Scientist: A tyrosine sits on one of the target's strands, with a ring to pack against and a hydroxyl for hydrogen bonding. The protein is a single-stranded DNA-binding protein from Sphingobacteriaceae, possibly just one domain of it.

The target sequence is: MYSNTGLNKVILVGYITREPRLHTYKDNSQQLVFTITTNEIIRSNNGEIEHTENHHIKIDTNHSALKHITLKKGDMVYVQGKLQTTAHIDEQHIKRYKTEVVANAIEFFKSSLPESLVQDIPQ

The starting binder, a nanobody, is: QVQLVESGGGLVQPGGRLRLSCAASGFNFLVATMQWYRQSPGTERELVAAIQVIFGKIDYGDSVKGRFTISRDNAKTTVYLEMNSLKPEDTATYYCSAENSRGQYWGRGTQVTVSS

How does it meet that tyrosine?

Colleague: Numbering each chain sequentially, without an antibody scheme, that is target Tyr78, and the binder's CDR1 rests against it. CDR2 reaches target Val13, Phe109 and the loop running on to Pro114, while CDR3 forms salt bridges with target Glu107 and Lys110. Every structure and outcome here is computed, and none is measured. Each variant is compared with the reference, the best design so far.

Scientist: Could changing Asn28 to Ile in CDR1 give the binder a tighter hold?

Colleague: No, the predicted hold is looser. Both side chains lie against target Tyr78 and Glu107, so the contacts don't explain the decline. The starting design remains the reference.

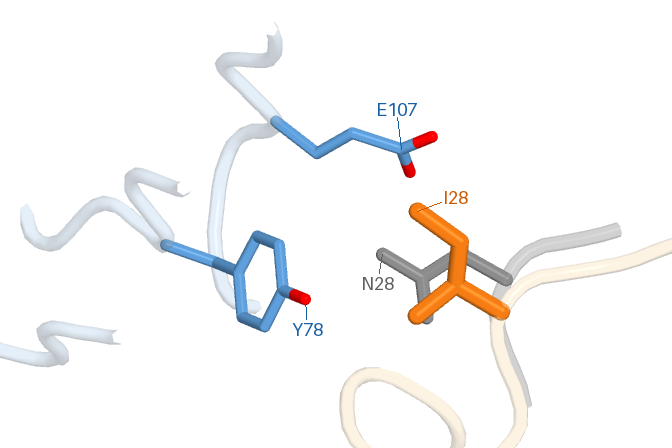
Binder Asn28 to Ile beside target Tyr78 and Glu107, with the old side chain gray, the new one orange and target residues blue. Here and below, any dashes link polar atoms that lie close in one sampled model; the description keeps to bonds found in a majority of the models.

Scientist: What is Asn28 to Ile likely to do together with Ala50 to Tyr in CDR2?

Colleague: Likely diminish binding. Ile28 keeps the same partners, and Tyr50 extends alanine's contact with target Pro114 to Leu113 and Leu117. However, binder Gln52 loses its hydrogen bond to the target's Ser111 backbone, and binder Phe55 trades target Phe109 for Met76. That rearrangement may offset the added packing, but Tyr50's own effect isn't isolated.

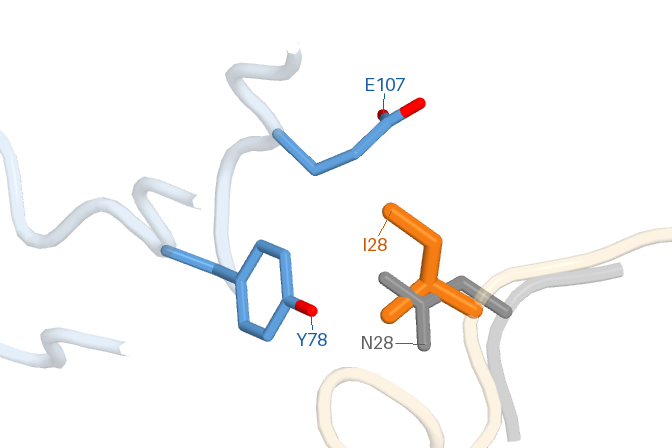
Asn28 to Ile, one replacement of the pair, with target Tyr78 and Glu107.

Scientist: Assuming a Gln52 to Tyr variant were built, would it beat the reference?

Colleague: Probably not; it is predicted to fall far short. Gln52, in CDR2, hydrogen-bonds to the backbone of target Ser111, whereas the tyrosine variant has no reliable docking arrangement. A rigid ring may not fit where a slender, flexible amide does.

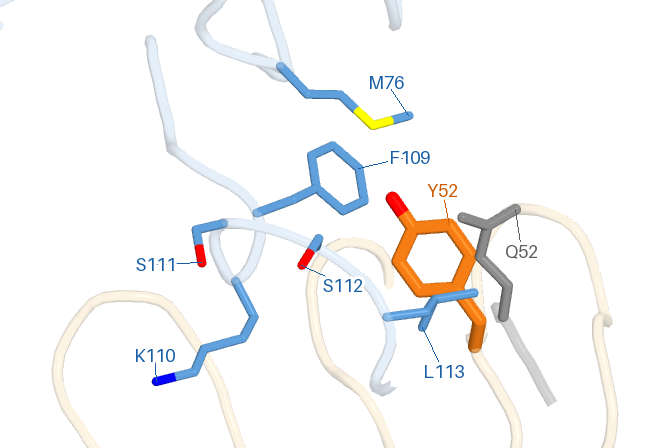
Gln52 to Tyr near target Phe109, Ser111 and Leu113.

Scientist: Suppose we introduce Thr33 to Ser in CDR1 and Ser101 to Glu in CDR3. What happens to binding?

Colleague: Predicted binding decreases. Thr33 only grazes target residues Ser112 to Pro114, and serine brushes just Leu113 and Pro114. Glu101 lies against target Phe108, as Ser101 does. A charge beside that ring could be unfavorable, but either replacement might be responsible.

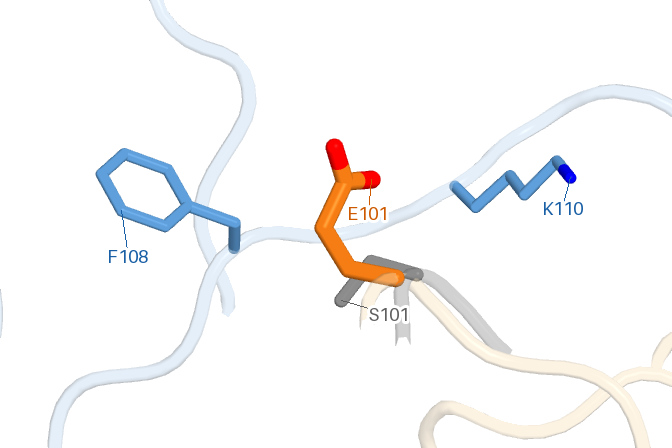
Ser101 to Glu with target Phe108 and Lys110.

Scientist: Tell me whether Ser101 to Leu, alone, hurts or helps.

Colleague: It hurts predicted binding badly. Serine sits against target Phe108, and leucine might seem a natural partner for an aromatic ring, yet the variant cannot be placed on the target with confidence. That leaves no new contacts to explain why.

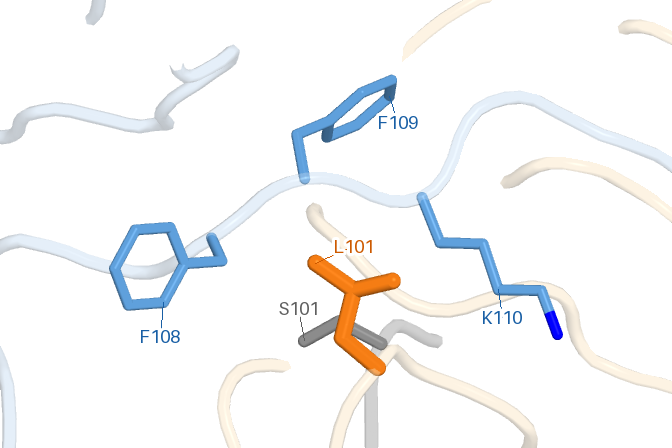
Ser101 to Leu with target Phe108, Phe109 and Lys110.

Scientist: Could Leu30 to Asn in CDR1, with Asn100 to Thr in CDR3, tighten the hold?

Colleague: Yes, the modelled hold is tighter. Leu30 simply packs against target Tyr78, while Asn30 keeps that contact and adds a hydrogen bond to it. Binder position 100 only skims target Lys110, before and after. The new bond is a plausible explanation, although the replacements arrive together and neither can claim the credit. Both are carried into the new reference.

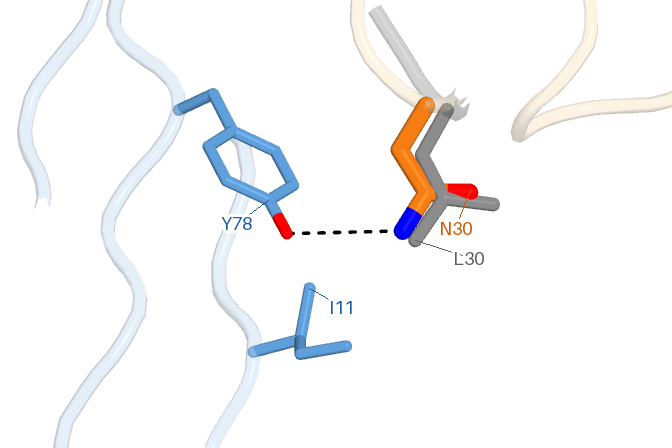
Leu30 to Asn with target Ile11 and Tyr78.

Scientist: What is Asn28 to Pro likely to do?

Colleague: Likely diminish binding. In this reference, Asn28 leans on target Tyr78. Proline touches Glu107 instead, and the binder's framework Leu47 loses contact with target Pro114. Proline restricts the backbone, so it may bend CDR1 away from the tyrosine.

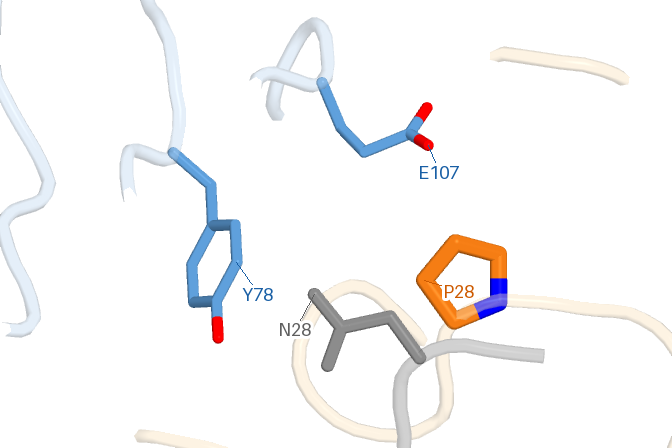
Asn28 to Pro with target Tyr78 and Glu107.

Scientist: If Asn28 to Ile were built into the present reference, would it come out ahead?

Colleague: Most likely, yes. Ile28 keeps the contact with target Tyr78, offering a hydrocarbon surface to the ring. Binder Arg102 gains a hydrogen bond to the target's His68 backbone and packs against Glu107, although binder Leu47 leaves target Pro114. The same replacement does worse in the starting design, so its value apparently depends on the replacements at 30 and 100. Ile28 joins the reference.

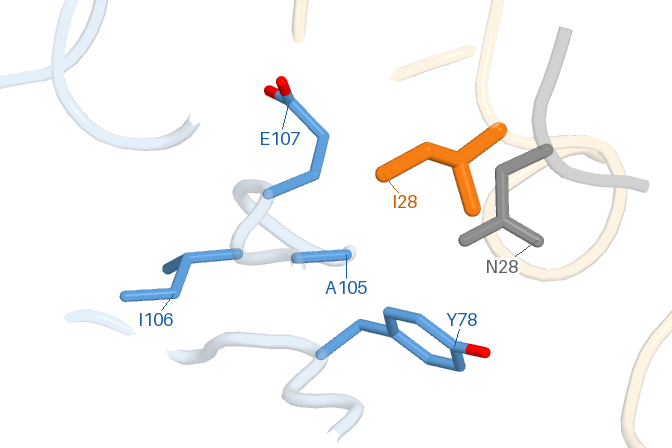
Asn28 to Ile with target Tyr78, Ala105, Ile106 and Glu107.

Scientist: Say we introduce Val31 to Leu and Thr33 to Ser, both in CDR1. What happens?

Colleague: Predicted binding drops sharply, and no dependable complex emerges. In the reference, Val31 nestles among target Tyr78, Glu107 and Phe109, and Thr33 rests on Pro114. The longer leucine could crowd its neighbors, while serine gives up a methyl group. This pair doesn't separate the two effects.

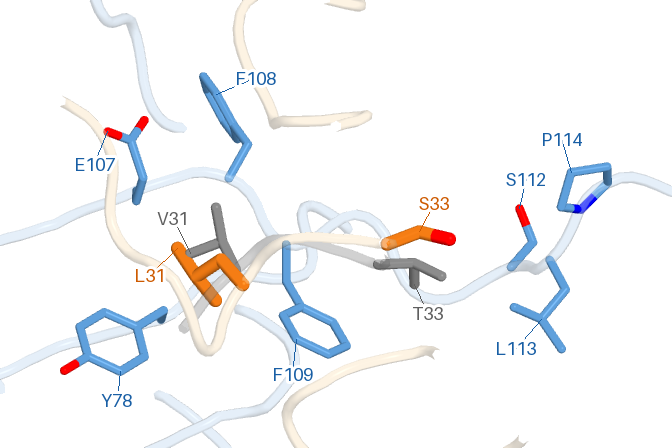
Val31 to Leu and Thr33 to Ser with target Tyr78, Glu107, Phe109 and Pro114.

Scientist: Does Ser101 to Tyr hurt or help?

Colleague: Neither; predicted binding is about the same. Ser101 now both touches target Phe108 and hydrogen-bonds to its backbone. Tyrosine keeps the packing and loses the bond, so perhaps its larger surface compensates. With no clear gain, the reference keeps serine.

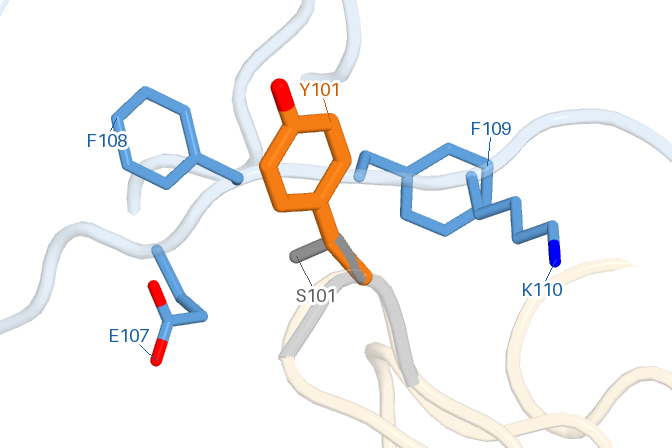
Ser101 to Tyr with target Glu107, Phe108, Phe109 and Lys110.

Scientist: Could Val31 to Leu combined with Ser101 to Tyr give a tighter hold?

Colleague: No, the expected hold is far looser. Val31's contacts with target Tyr78, Glu107 and Phe109, and Ser101's with Phe108, give way to an uncertain placement. Since Tyr101 alone is tolerated and both Leu31 variants fare so poorly, I infer that position 31 has little spare room, though Leu31 never appears alone.

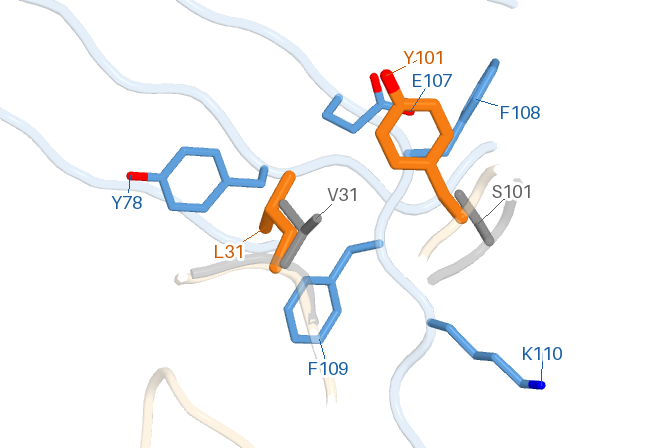
Val31 to Leu and Ser101 to Tyr, laid onto the earlier design's pose, with target Tyr78, Phe108 and Phe109.

Scientist: What is Ser101 to Leu likely to do in the current reference?

Colleague: Likely diminish binding. Leucine spreads across target Phe108, Phe109 and Lys110 but cannot make serine's hydrogen bond to the Phe108 backbone. Tyrosine gives up that bond without a clear penalty, so the side chain's shape probably matters too. Touching more of the target doesn't guarantee a better fit.

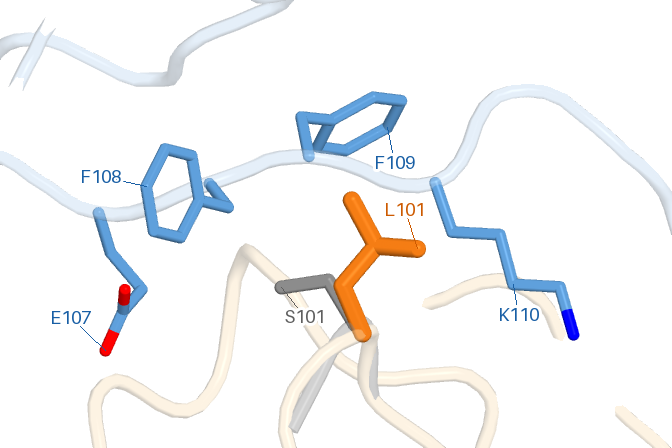
Ser101 to Leu with target Glu107, Phe108, Phe109 and Lys110.

Scientist: Assuming Ala50 to Tyr were built on its own, would it beat the reference?

Colleague: Most likely, yes. Alanine reaches only target Pro114, while tyrosine covers Leu113 as well, and a broad ring suits those nonpolar side chains. Binder Leu47 regains target Pro114, and binder Gln52 exchanges its hydrogen bond to the Ser111 backbone for packing against Leu113. Better coverage of this loop seems to outweigh the lost bond. Tyr50 is carried forward.

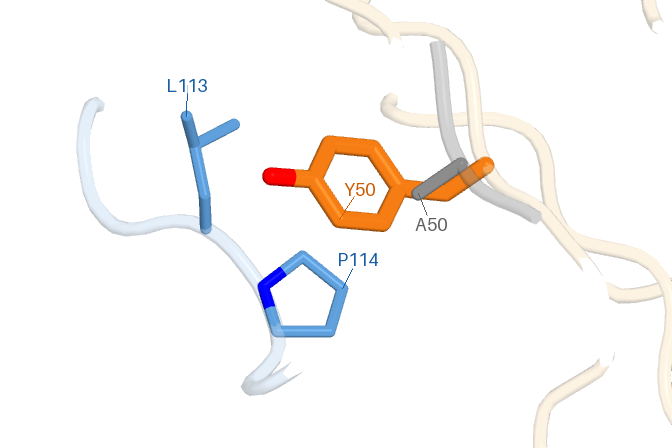
Ala50 to Tyr with target Leu113 and Pro114.

Scientist: Suppose we introduce Asn30 to Phe and Gln52 to Trp. What happens to binding?

Colleague: Predicted binding falls steeply, with no trustworthy docking. Phenylalanine cannot reproduce Asn30's hydrogen bond to target Tyr78, and tryptophan is much bulkier than the glutamine lying against target Leu113. Either could be responsible, though the Tyr52 result also suggests that large rings fit poorly there.

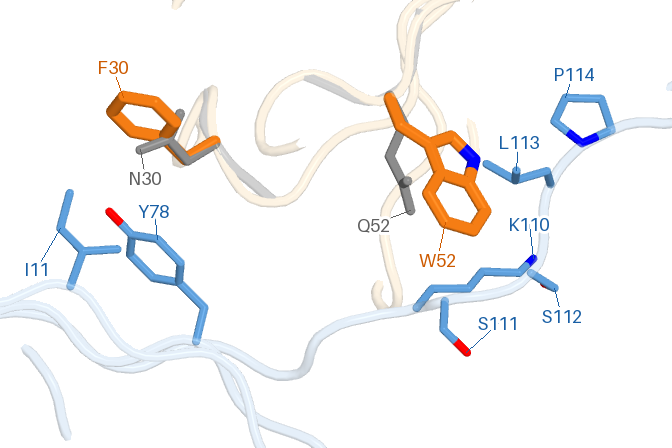
Gln52 to Trp and Asn30 to Phe, laid onto the earlier design's pose, with target Tyr78, Ser111 and Leu113.

Scientist: Tell me whether Ile54 to Arg in CDR2, with Glu99 to Asp in CDR3, hurts or helps.

Colleague: It hurts greatly in the prediction, which settles on no convincing complex. Ile54 packs against target Tyr78 and Phe109, an aromatic patch that may not welcome a charge. Glu99 lies along target Lys110 and forms a salt bridge with it, which the shorter aspartate may struggle to make. The blame can't be divided between them.

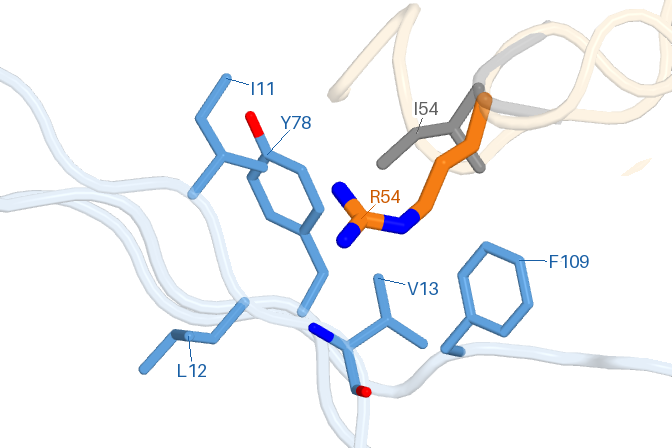
Ile54 to Arg, laid onto the earlier design's pose, with target Val13, Tyr78 and Phe109.

Scientist: Could Ile28 to Val with Ser101 to Thr tighten the hold?

Colleague: No, the computed hold is looser. Valine still meets target Tyr78, with a smaller side chain. Threonine touches target Phe108, Phe109 and Lys110 but loses the bond to the Phe108 backbone, despite having a hydroxyl. That resembles the Leu101 pattern, although Val28 could contribute too.

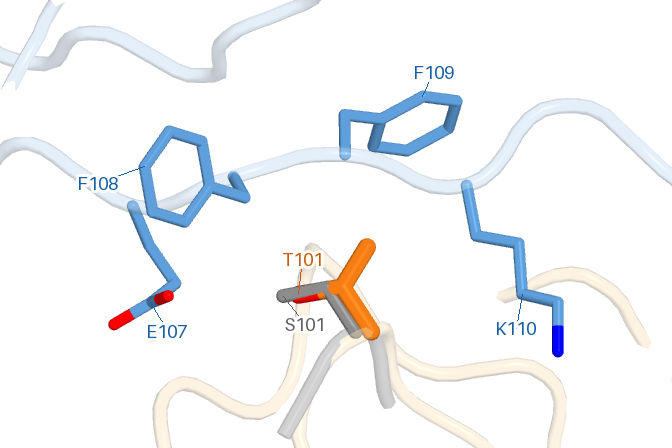
Ser101 to Thr with target Glu107, Phe108, Phe109 and Lys110.

Scientist: What is Ile54 to Tyr likely to do?

Colleague: Likely diminish binding a great deal. Isoleucine spans target Tyr78 and Phe109, whereas tyrosine contacts Val13 and Phe109, and the binder shifts. Binder Phe55 moves from target Val13 to Met76, Asn30 loses its hydrogen bond to Tyr78, and Glu99 stops packing against Lys110. The ring seems too large for this spot, disturbing contacts in every CDR.

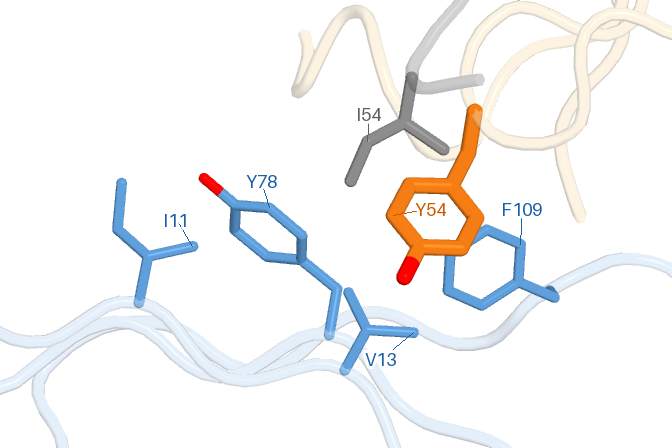
Ile54 to Tyr with target Ile11, Val13, Tyr78 and Phe109.

Scientist: Which design is best overall?

Colleague: The one carrying Asn28 to Ile, Leu30 to Asn, Ala50 to Tyr and Asn100 to Thr. It is predicted to bind far better than the starting design, with a confidently modelled interface.

Its sequence is: QVQLVESGGGLVQPGGRLRLSCAASGFIFNVATMQWYRQSPGTERELVAYIQVIFGKIDYGDSVKGRFTISRDNAKTTVYLEMNSLKPEDTATYYCSAETSRGQYWGRGTQVTVSS

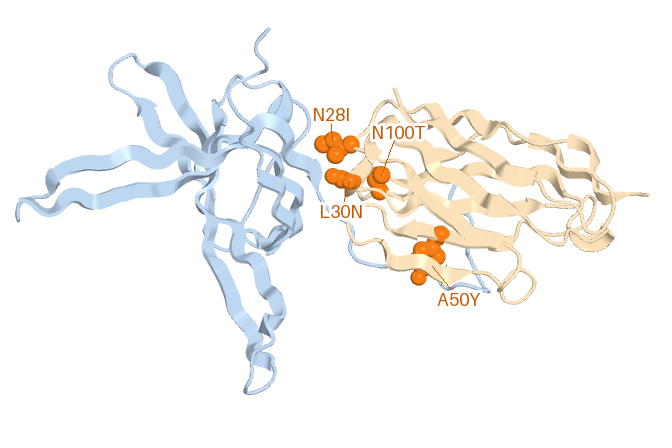
The whole final complex, with the target pale blue, the binder pale orange and side chains that differ from the start as orange spheres.

Scientist: So what does this target want from a binder?

Colleague: Around target Tyr78 and Phe109, the predictions favor compact nonpolar side chains, the binder's Ile28, Val31 and Ile54, alongside Asn30 as a hydrogen-bond partner for the tyrosine. Binder Phe55 covers target Val13 and Phe109. On the target's Leu113 and Pro114, they favor a ring at binder position 50 and the slimmer Gln52, supported by Thr33, Gln35 and Leu47.

In CDR3, the best model pairs Glu99 with target Lys110, and Arg102 with target Glu107 and the His68 backbone. Ser101 bonds to the target's Phe108 backbone, with tyrosine a roughly equal alternative.

The predictions disfavor proline at binder position 28, leucine at 101 and large rings at 52 or 54. Leu31, Arg54 and Asp99 are suspect, though seen only in combinations. Context matters as well: Ile28 and Tyr50 are favored only once Asn30 and Thr100 are in place.